Fitting an antibody to the helices of YbgF

How does a binder grip a surface that is mostly polar? The site on the bacterial Tol-pal protein YbgF is built from helices that mix lysines, acids and glutamines with a few aromatic and greasy side chains. A binder must pair with the polar groups well enough to repay the water it displaces, while covering the nonpolar patches between them.

The target sequence is: MMQKASYAEATAAFSDFLQRNPNDSLADNARYWLGESYYARSDYPRAAETFLDAYEKNKTGPKAPDTLLKLGMALGKLDKKKEACASFRELSRSFPNATAQIKDKAAQESQRIGCS

The starting antibody Fv is: VH: EVQLQQSGPELVQPGASVKISCKTSGYNFEKFSVHWVKQSHGKSLEWIGGIDAGDGEASYKQSFKDKATLTVDKSSSTAYMELNSLTSEDSAVYYCATGHYEYWGQGTLVTVSA VL: DILLTQSPAILSVSPGERVSFSCRASQSVETNLHWFQQRINGSPRLLIEYATDLESGIPSRFSGSGSGTDFTLTINSVESEDIADYYCQQNKEDPLTFGSGTKLEIK

Folding the sequences together gives this model.
């Protein structure tokens, strides 16, 4: 549930779960959804930090392409061009078989912010 | 400014084929997919397929695999969709769009008249 | 295929009213749900990406919420220019699918 009030409740719940269970089999999904919760609340600094942590803790997981895309988007919201572009390059380099939707969005964002 | 300009309306007989063009400008054509969408009168939008303008690889909704063929011409930054073996069920407006749907063509009306 | 069910089919409201559009997915699309506006004789226009991201140039009276299977588009104070059909679309998995649409009418 991702209503405005429930985003705040979701944030607290995921954060508490991760503090207690950092290596649980559900921890990767929890990190991703924590980042999404911050993003939905327009807390882009916390979203970016959370997505970066999620990627660094599991660079090969099924959520890794989505995580890099959202990290780049959050960094773009923060006007952190260099870092956003690096996230999109890592997505392209490490996940050439990502879905067309993810690749197209990353290309759109790269062009919008002026990545070379 | 990004623009997608589609070819004009088509009035065709059953069994014929039609090729719709989608000329793009204002962005790097080779970095994006082009998607095609069908809208029958009074009905919702239906995804037909998409094509990677860089390598020409296309994907299709299963129901359109034998109906539609997507191609690109990089030198003219133009995407094409050919519809074959037309029936009255193919009468619709057809749109092209960029791969994340931020920009759309104006639509091409295809009317299959018995 | 992921079925997107929009309800109601028609919303008829007065200017200035708050209106909400419902989209329900047959399985989770996470946040990969997008909203489009289509005015009469017009092409679809992207309003909201990823359930909540307002597209550049779209008025702030539009907002989106939800994740998983239940999504809502809201117009806080409807204006006459908002007369249009509204569609949700998922891109979580192929084939990409659209909802059947909700027509907004202004009394």
């Amino acid at each position: 549930m991702m209503q405005k009030a429930s985003y705040a409740e979701a944030t607290a719940a995921f954060s508490d779960f991760l503090q207690r269970n950092p290596n649980d089999s559900l921890a990767d999904n929890a990190r991703y959804w924590l980042g999404e919760s911050y993003y939905a609340r327009s807390d882009y600094p916390r979203a970016a930090e959370t997505f970066l942590d999620a990627y660094e803790k599991n660079k090969t997981g099924p959520k890794a392409p989505d995580t890099l895309l959202k990290l780049g988007m959050a960094l773009g919201k923060l006007d952190k061009k260099k870092e956003a572009c690096a996230s999109f390059r890592e997505l392209s380099r490490s996940f050439p078989n990502a879905t067309a939707q993810i690749k197209d969005k990353a290309a759109q964002e790269s062009q919008r912010i002026g990545c070379s | 400014e990004v623009q997608l300009q589609q070819s004009g309306p088509e009035l065709v007989q059953p069994g014929a084929s039609v090729k719709i063009s989608c000329k793009t400008s204002g962005y790097n054509f080779e970095k994006f997919s082009v998607h095609w969408v069908k809208q029958s009168h009074g009905k919702s939008l239906e995804w037909i397929g998409g094509i990677d303008a860089g390598d020409g690889e296309a994907s299709y909704k299963q129901s359109f695999k034998d109906k539609a063929t997507l191609t690109v011409d990089k030198s003219s930054s133009t995407a094409y969709m050919e519809l074959n073996s037309l029936t009255s069920e193919d009468s619709a407006v057809y749109y092209c769009a960029t791969g994340h749907y931020e920009y759309w063509g104006q639509g091409t009306l295809v009317t299959v008249s018995a | 295929d992921i079925l997107l069910t929009q309800s109601p089919a028609i919303l008829s409201v007065s200017p200035g009213e708050r209106v909400s559009f419902s989209c329900r997915a047959s399985q989770s699309v996470e946040t990969n749900l997008h909203w489009f506006q289509q005015r009469i004789n017009g092409s679809p226009r992207l309003l909201i990406e990823y359930a909540t991201d307002l597209e550049s140039g779209i008025p702030s009276r539009f907002s989106g919420s939800g994740s998983g299977t239940d999504f809502t588009l809201t117009i806080n104070s409807v204006e006459s220019e908002d007369i249009a059909d509204y569609y949700c679309q998922q891109n979580k998995e192929d084939p990409l699918t659209f909802g059947s649409g909700t027509k907004l009418e202004i009394k």

All structures and binding effects described here come from computational prediction, not from experiment. H: and L: mark the antibody's heavy and light chains, target residues have no prefix, and numbering runs sequentially along each chain. Each round edits the template, meaning the best design so far.

What happens with H:S33K/L:N91T? Predicted affinity is far lower, and the variant has no reliable placement on the target. In the template, H:S33 in CDR-H1 hydrogen-bonds to D104, including through its backbone, while L:N91 in CDR-L3 rests against Q101. Lysine complements an aspartate in charge but may be too long for such a close fit, though either edit could be responsible.

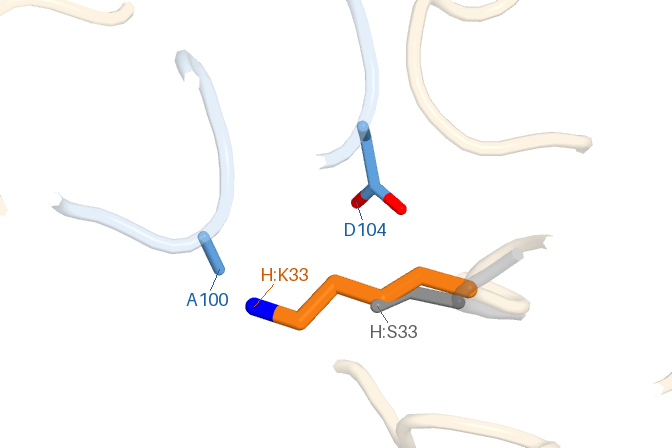
H:S33K near A100 and D104, laid onto the template's pose, with the old side chain gray, the new one orange and target residues blue. Throughout, dashed lines are the polar contacts of just the one model drawn; the discussion ignores those that don't recur across predictions.

How does L:Y50A fare? Predicted affinity is again far lower, with no trustworthy pose. This CDR-L2 tyrosine lies against K70, M73 and K105. An aromatic ring suits methionine and the hydrocarbon stems of lysines, and alanine probably leaves that patch uncovered.

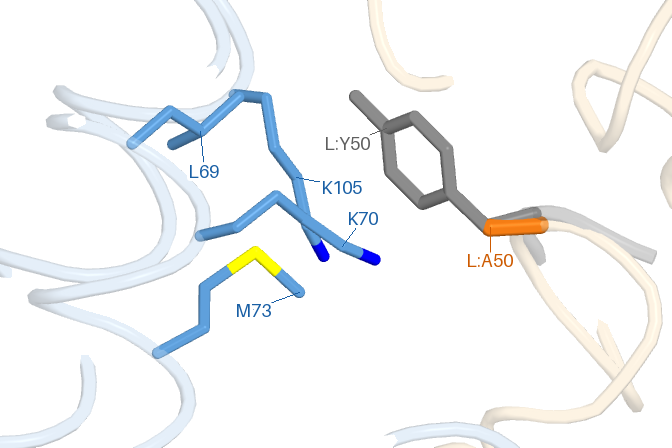
L:Y50A beside L69, K70, M73 and K105.

What about H:Y27H/H:Y101F? The pair has higher predicted affinity and becomes the template. H:27 in CDR-H1 only grazes Q111 before and after, and H:101 in CDR-H3 has no lasting target contact in either form. Elsewhere, the H:G26 backbone gains a hydrogen bond to Q111, H:E102 settles against Q108, and L:D53 forms a salt bridge with K77. The benefit may therefore be indirect, through loop shape.

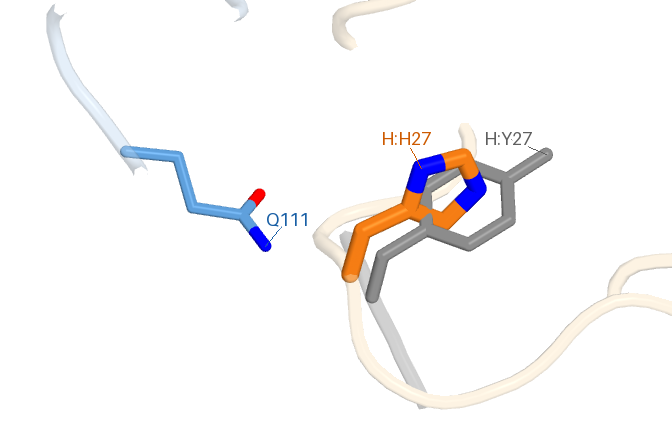
H:Y27H next to Q111.

What comes of H:F32Y/L:Y50L? Predicted affinity is far lower, and no dependable complex emerges. H:F32 in CDR-H1 had covered A107, Q108 and Q111, where an added hydroxyl might be crowded. Leucine at L:50 keeps hydrophobic bulk but gives up the flat ring over K70, M73 and K105. The two effects cannot be separated.

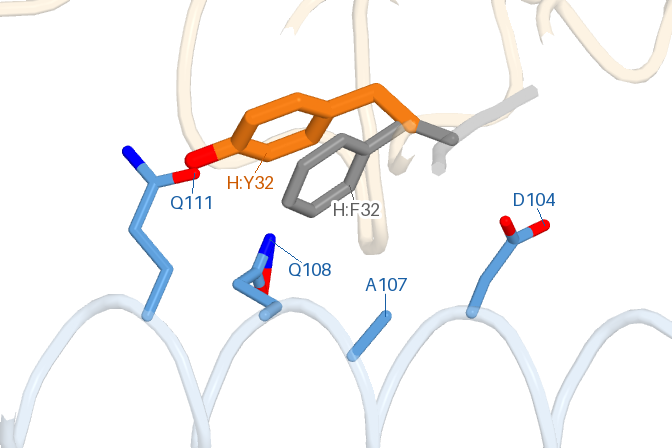
H:F32Y laid onto the template's pose, with D104, A107, Q108 and Q111.

Does L:N91Y/L:D94S make a difference? Predicted affinity is about the same, so the template stays. The new tyrosine keeps contact with Q101 and adds a hydrogen bond to D104, while serine at L:94 loses the aspartate's hydrogen bond to Q101. Gain and loss in CDR-L3 may cancel, or both may be minor.

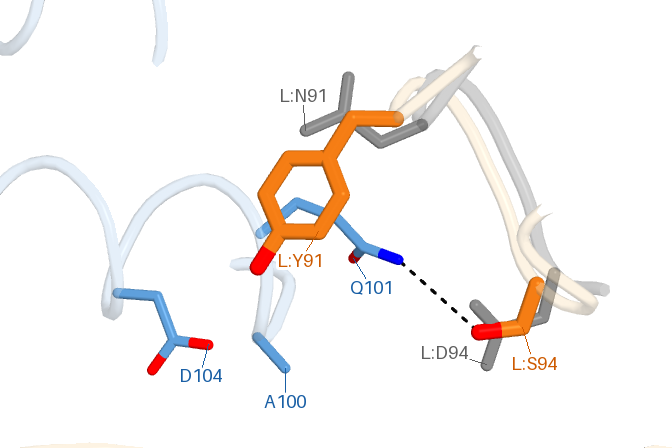
L:N91Y/L:D94S with A100, Q101 and D104.

Where does H:E102N/L:E30I lead? It leads to far lower predicted affinity. Isoleucine at L:30 in CDR-L1 still touches W33 and removes an acid from beside D66, but it forfeits the salt bridge to K63. Asparagine at H:102 in CDR-H3 loses the hydrogen bond to Q108 and hardly reaches it. The contacts of L:T31 with W33, L:Y50 with K70 and L:D53 with K77 also vanish, suggesting a wider loosening of the light chain.

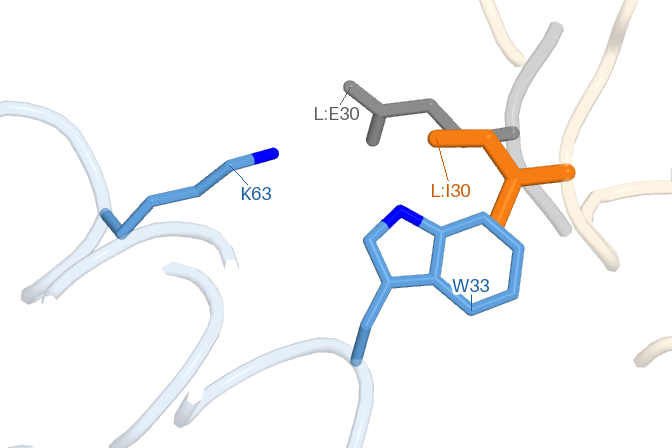
L:E30I beside W33 and K63.

And H:F32L/H:H100G? Predicted affinity comes out far lower, with the antibody's position unresolved. The phenylalanine had lain along A107, Q108 and Q111, and the CDR-H3 histidine against Q101 and K105. Removing both rings plausibly hollows out the heavy chain's contact surface, and glycine may also slacken the loop.

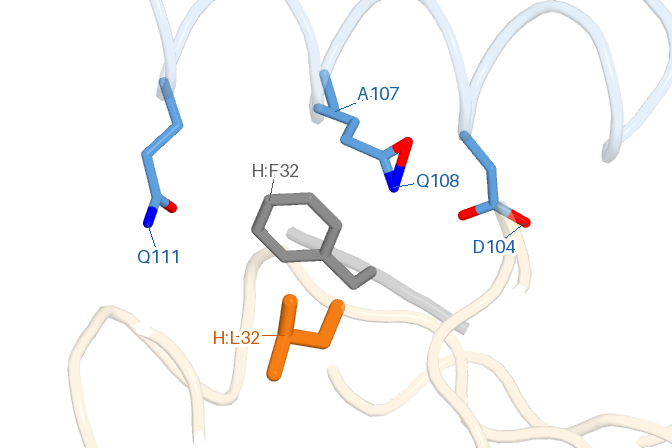
H:F32L laid onto the template's pose, with D104, A107, Q108 and Q111.

What does L:E49D do? It gives higher predicted affinity and is carried forward. This framework acid keeps its salt bridge to K105 but no longer presses against the lysine, and L:E30 is no longer close to the like-charged D66. The shorter side chain may hold the same charge pair with less crowding or less loss of flexibility.

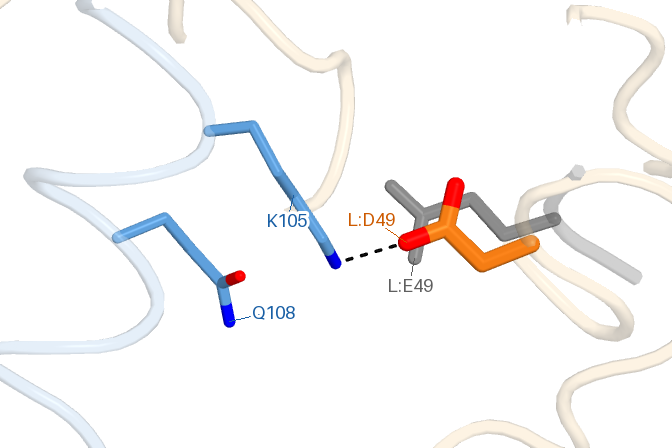
L:E49D with K105 and Q108.

How about L:N91S alone? Predicted affinity is essentially unchanged, and the edit is set aside. Serine meets Q101 as asparagine did. L:L96 gains contact with Q101, while L:K92 comes near K63, another positive charge. The asparagine's amide seems dispensable.

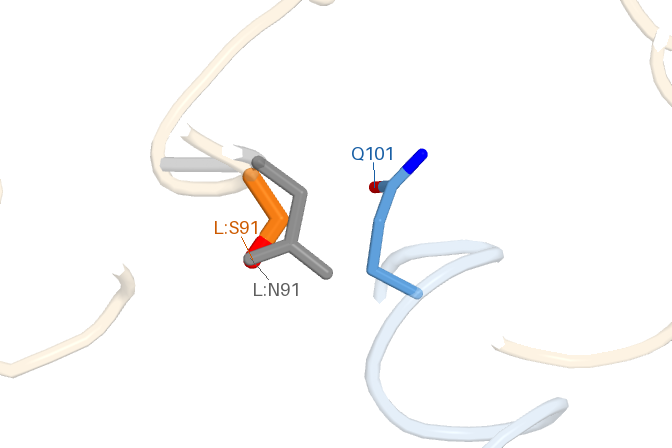
L:N91S next to Q101.

What if the edits are H:E102Y/L:N91S? Predicted affinity is higher, and both enter the template. Since the serine alone was neutral, the tyrosine is the likely cause, yet it only brushes Q108, which the glutamate had leaned on. Its neighbours may explain more: H:Y103 now hydrogen-bonds to Q108 and H:H100 meets D104. This apparently outweighs losing the H:G26 bond to Q111 and having L:E30 near D66 again. L:S91 stays against Q101.

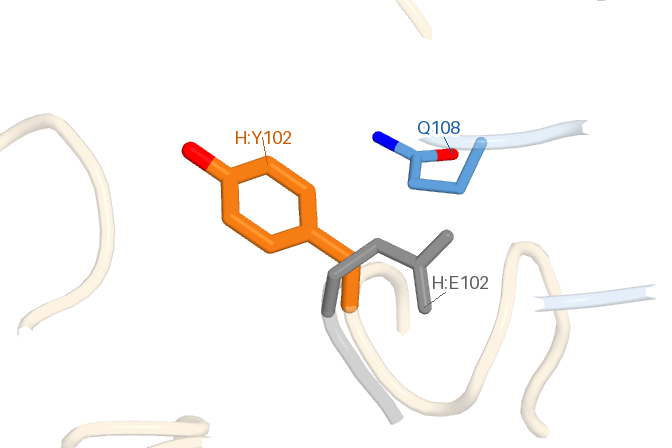
H:E102Y next to Q108.

How does the complex respond to H:F32L/L:E30D? Far lower predicted affinity results, with no credible docking. Leucine again replaces the ring over A107 and Q108, and aspartate shortens the acid that spans W33 and K63, perhaps leaving the lysine out of reach. Every edit at H:32 has come with another, so the case against each remains circumstantial.

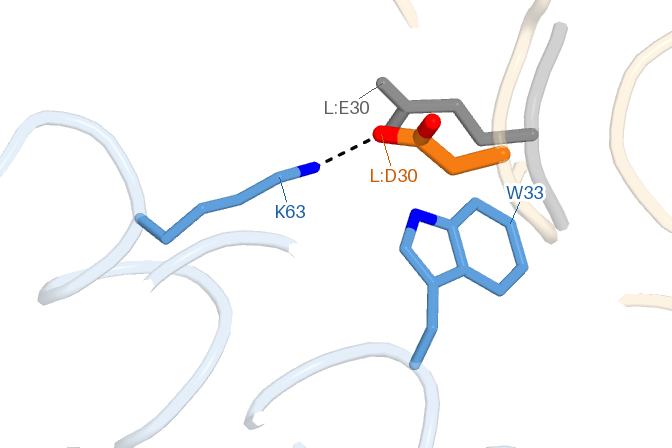
L:E30D beside W33 and K63.

What follows from L:D49N/L:D94E? The variant's predicted affinity is lower. L:94 makes only glancing contact with Q101 as either acid. At L:49, the salt bridge to K105 becomes a neutral hydrogen bond, and L:E55 pairs with the lysine instead. Lost charge at L:49 is the more evident explanation, although it is not tested alone.

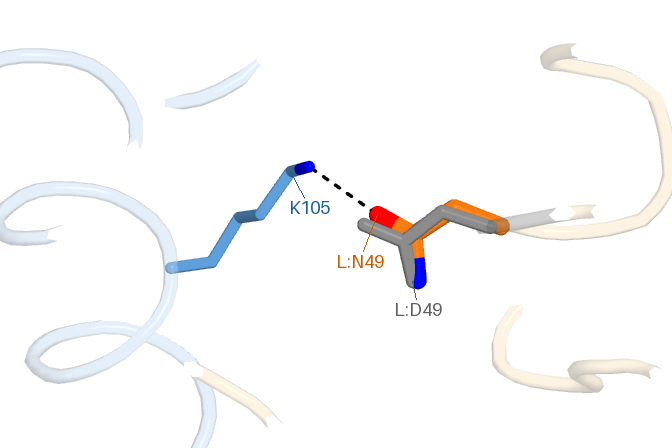
L:D49N next to K105.

What is the effect of L:T52L/L:D94L? Predicted affinity is higher, making this the new template. Threonine at L:52 in CDR-L2 only skimmed Y7, Y39 and A40, whereas leucine sits against A40, a natural nonpolar match. L:94 stays at the fringe of Q101 but sheds its charge, and the L:S91 backbone gains a hydrogen bond to Q101. Either edit, or both, could supply the benefit.

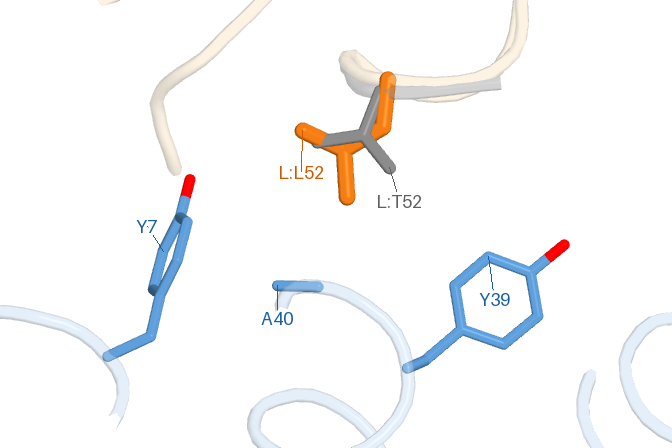
L:T52L with Y7, Y39 and A40.

Is anything altered by H:D52G/H:G99A? Predicted affinity stays about level, and neither edit is kept. H:52 in CDR-H2 has no persistent target contact, and H:99 in CDR-H3 just grazes Q108 with or without a methyl group. Both appear peripheral to binding.

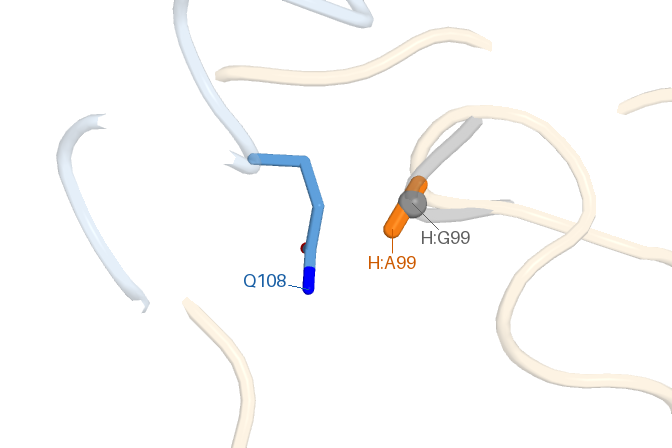
H:G99A next to Q108.

What does H:Y103S/L:L96V bring? It brings lower predicted affinity. Both shorter side chains lose touch with the target: H:103 gives up its hydrogen bond to Q108, and L:96 in CDR-L3 its contact with Q101. The H:H100 contact with D104 and the L:S91 bond to Q101 go too, and L:D49 nears the like-charged E109. H:G26 regains its bond to Q111, seemingly too little compensation.

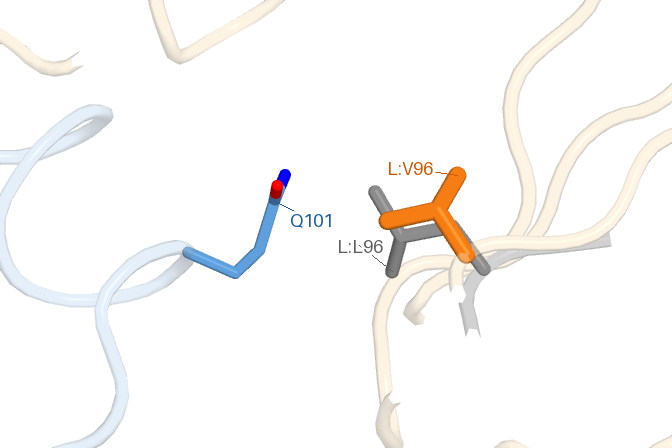
L:L96V next to Q101.

How do things stand with H:N28Y/L:T31R? Predicted affinity is far lower, and the binding mode becomes uncertain. In their respective CDR1 loops, H:N28 had only slight contact with Q111, whereas L:T31 nestled against W33 and hydrogen-bonded to E36 and K70. Arginine could pair with E36 in principle, but its bulk and its charge beside K70 make it the likelier culprit.

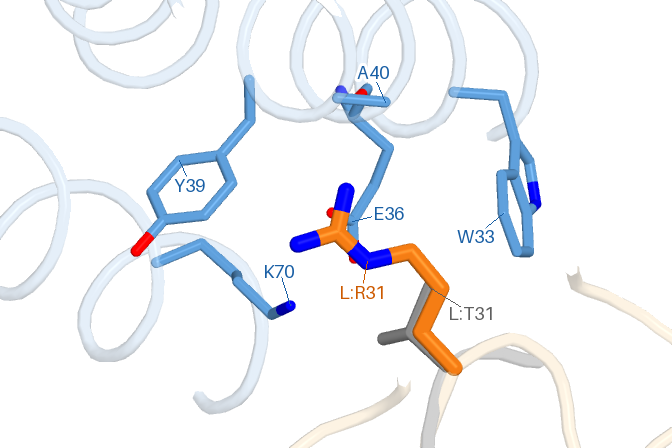
L:T31R laid onto the template's pose, with W33, E36, Y39, A40 and K70.

What of H:N28A/H:H100R? Here predicted affinity is lower. H:28 remains marginal to Q111, and arginine touches D104 and K105 just as histidine did, without gaining a salt bridge. The L:S91 bond to Q101 disappears. A positive charge beside K105 may be unwelcome, but the contacts do not settle the cause.

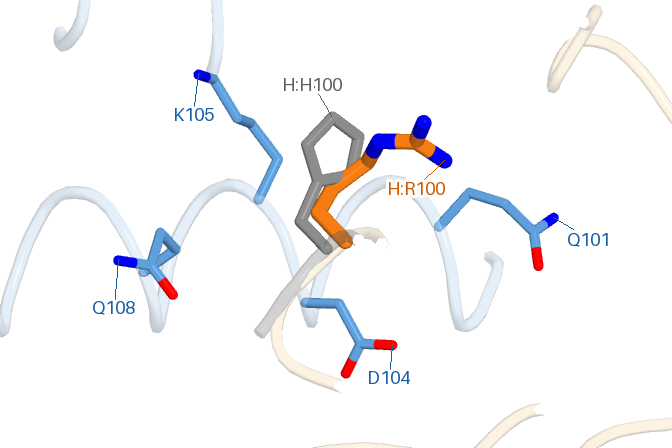
H:H100R with Q101, D104, K105 and Q108.

What happens with L:Y50F/L:L52I? Lower predicted affinity leaves the template in place. Isoleucine keeps the A40 contact and adds Y39. Phenylalanine still lies against K70 and K105 but loses M73, and L:T31 loses its hydrogen bond to K70. The tyrosine hydroxyl may help seat this region, though branching at L:52 could also shift it.

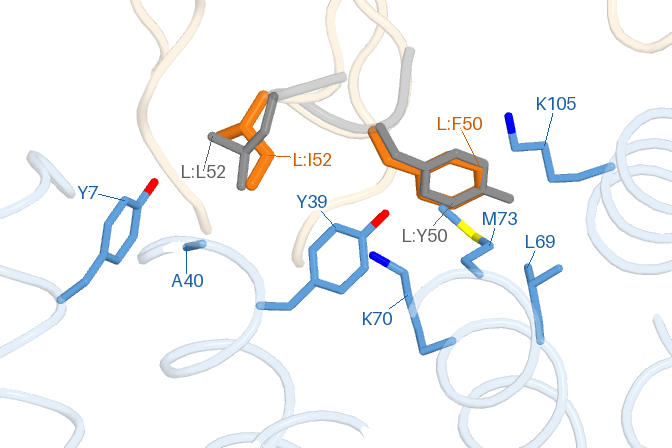
L:Y50F/L:L52I with Y7, Y39, A40, L69, K70, M73 and K105.

The best design thus carries H:Y27H/H:Y101F/H:E102Y and L:E49D/L:T52L/L:N91S/L:D94L. Its predicted affinity is far higher than that of the start, and its interface is modelled with confidence.

Its sequence is: VH: EVQLQQSGPELVQPGASVKISCKTSGHNFEKFSVHWVKQSHGKSLEWIGGIDAGDGEASYKQSFKDKATLTVDKSSSTAYMELNSLTSEDSAVYYCATGHFYYWGQGTLVTVSA VL: DILLTQSPAILSVSPGERVSFSCRASQSVETNLHWFQQRINGSPRLLIDYALDLESGIPSRFSGSGSGTDFTLTINSVESEDIADYYCQQSKELPLTFGSGTKLEIK

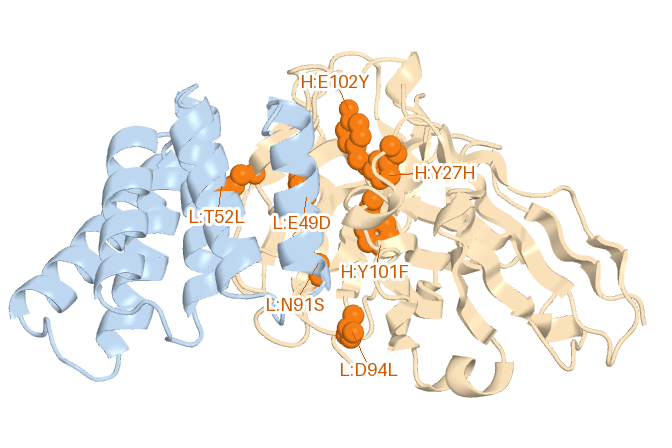
The whole final complex, with the target pale blue, the binder pale orange and side chains that differ from the start as orange spheres.

So what does this target want? The predictions favor an aromatic ring at L:50, preferably tyrosine, over K70, M73 and K105, with acids facing the lysines: aspartate at L:49 for K105, glutamate at L:30 for K63, and aspartate at L:53 for K77. They favor small hydroxyl side chains at the close polar contacts, H:S33 with D104 and L:T31 with E36 and K70. Along the helix running from Q101 to Q108, the preferred set is H:F32, H:H100, H:Y103 and L:L96, with tyrosine at H:102 apparently helping indirectly. Leucine at L:52 suits A40, while L:91 and L:94 accept more variety.

The predictions argue against shrinking the rings at the interface, neutralizing the acids at L:30 and L:49, and putting long positive side chains at H:33, L:31 or H:100, even with a target acid nearby. Most of these preferences rest on paired edits, so they are less certain than those shown by single edits at L:49 and L:50.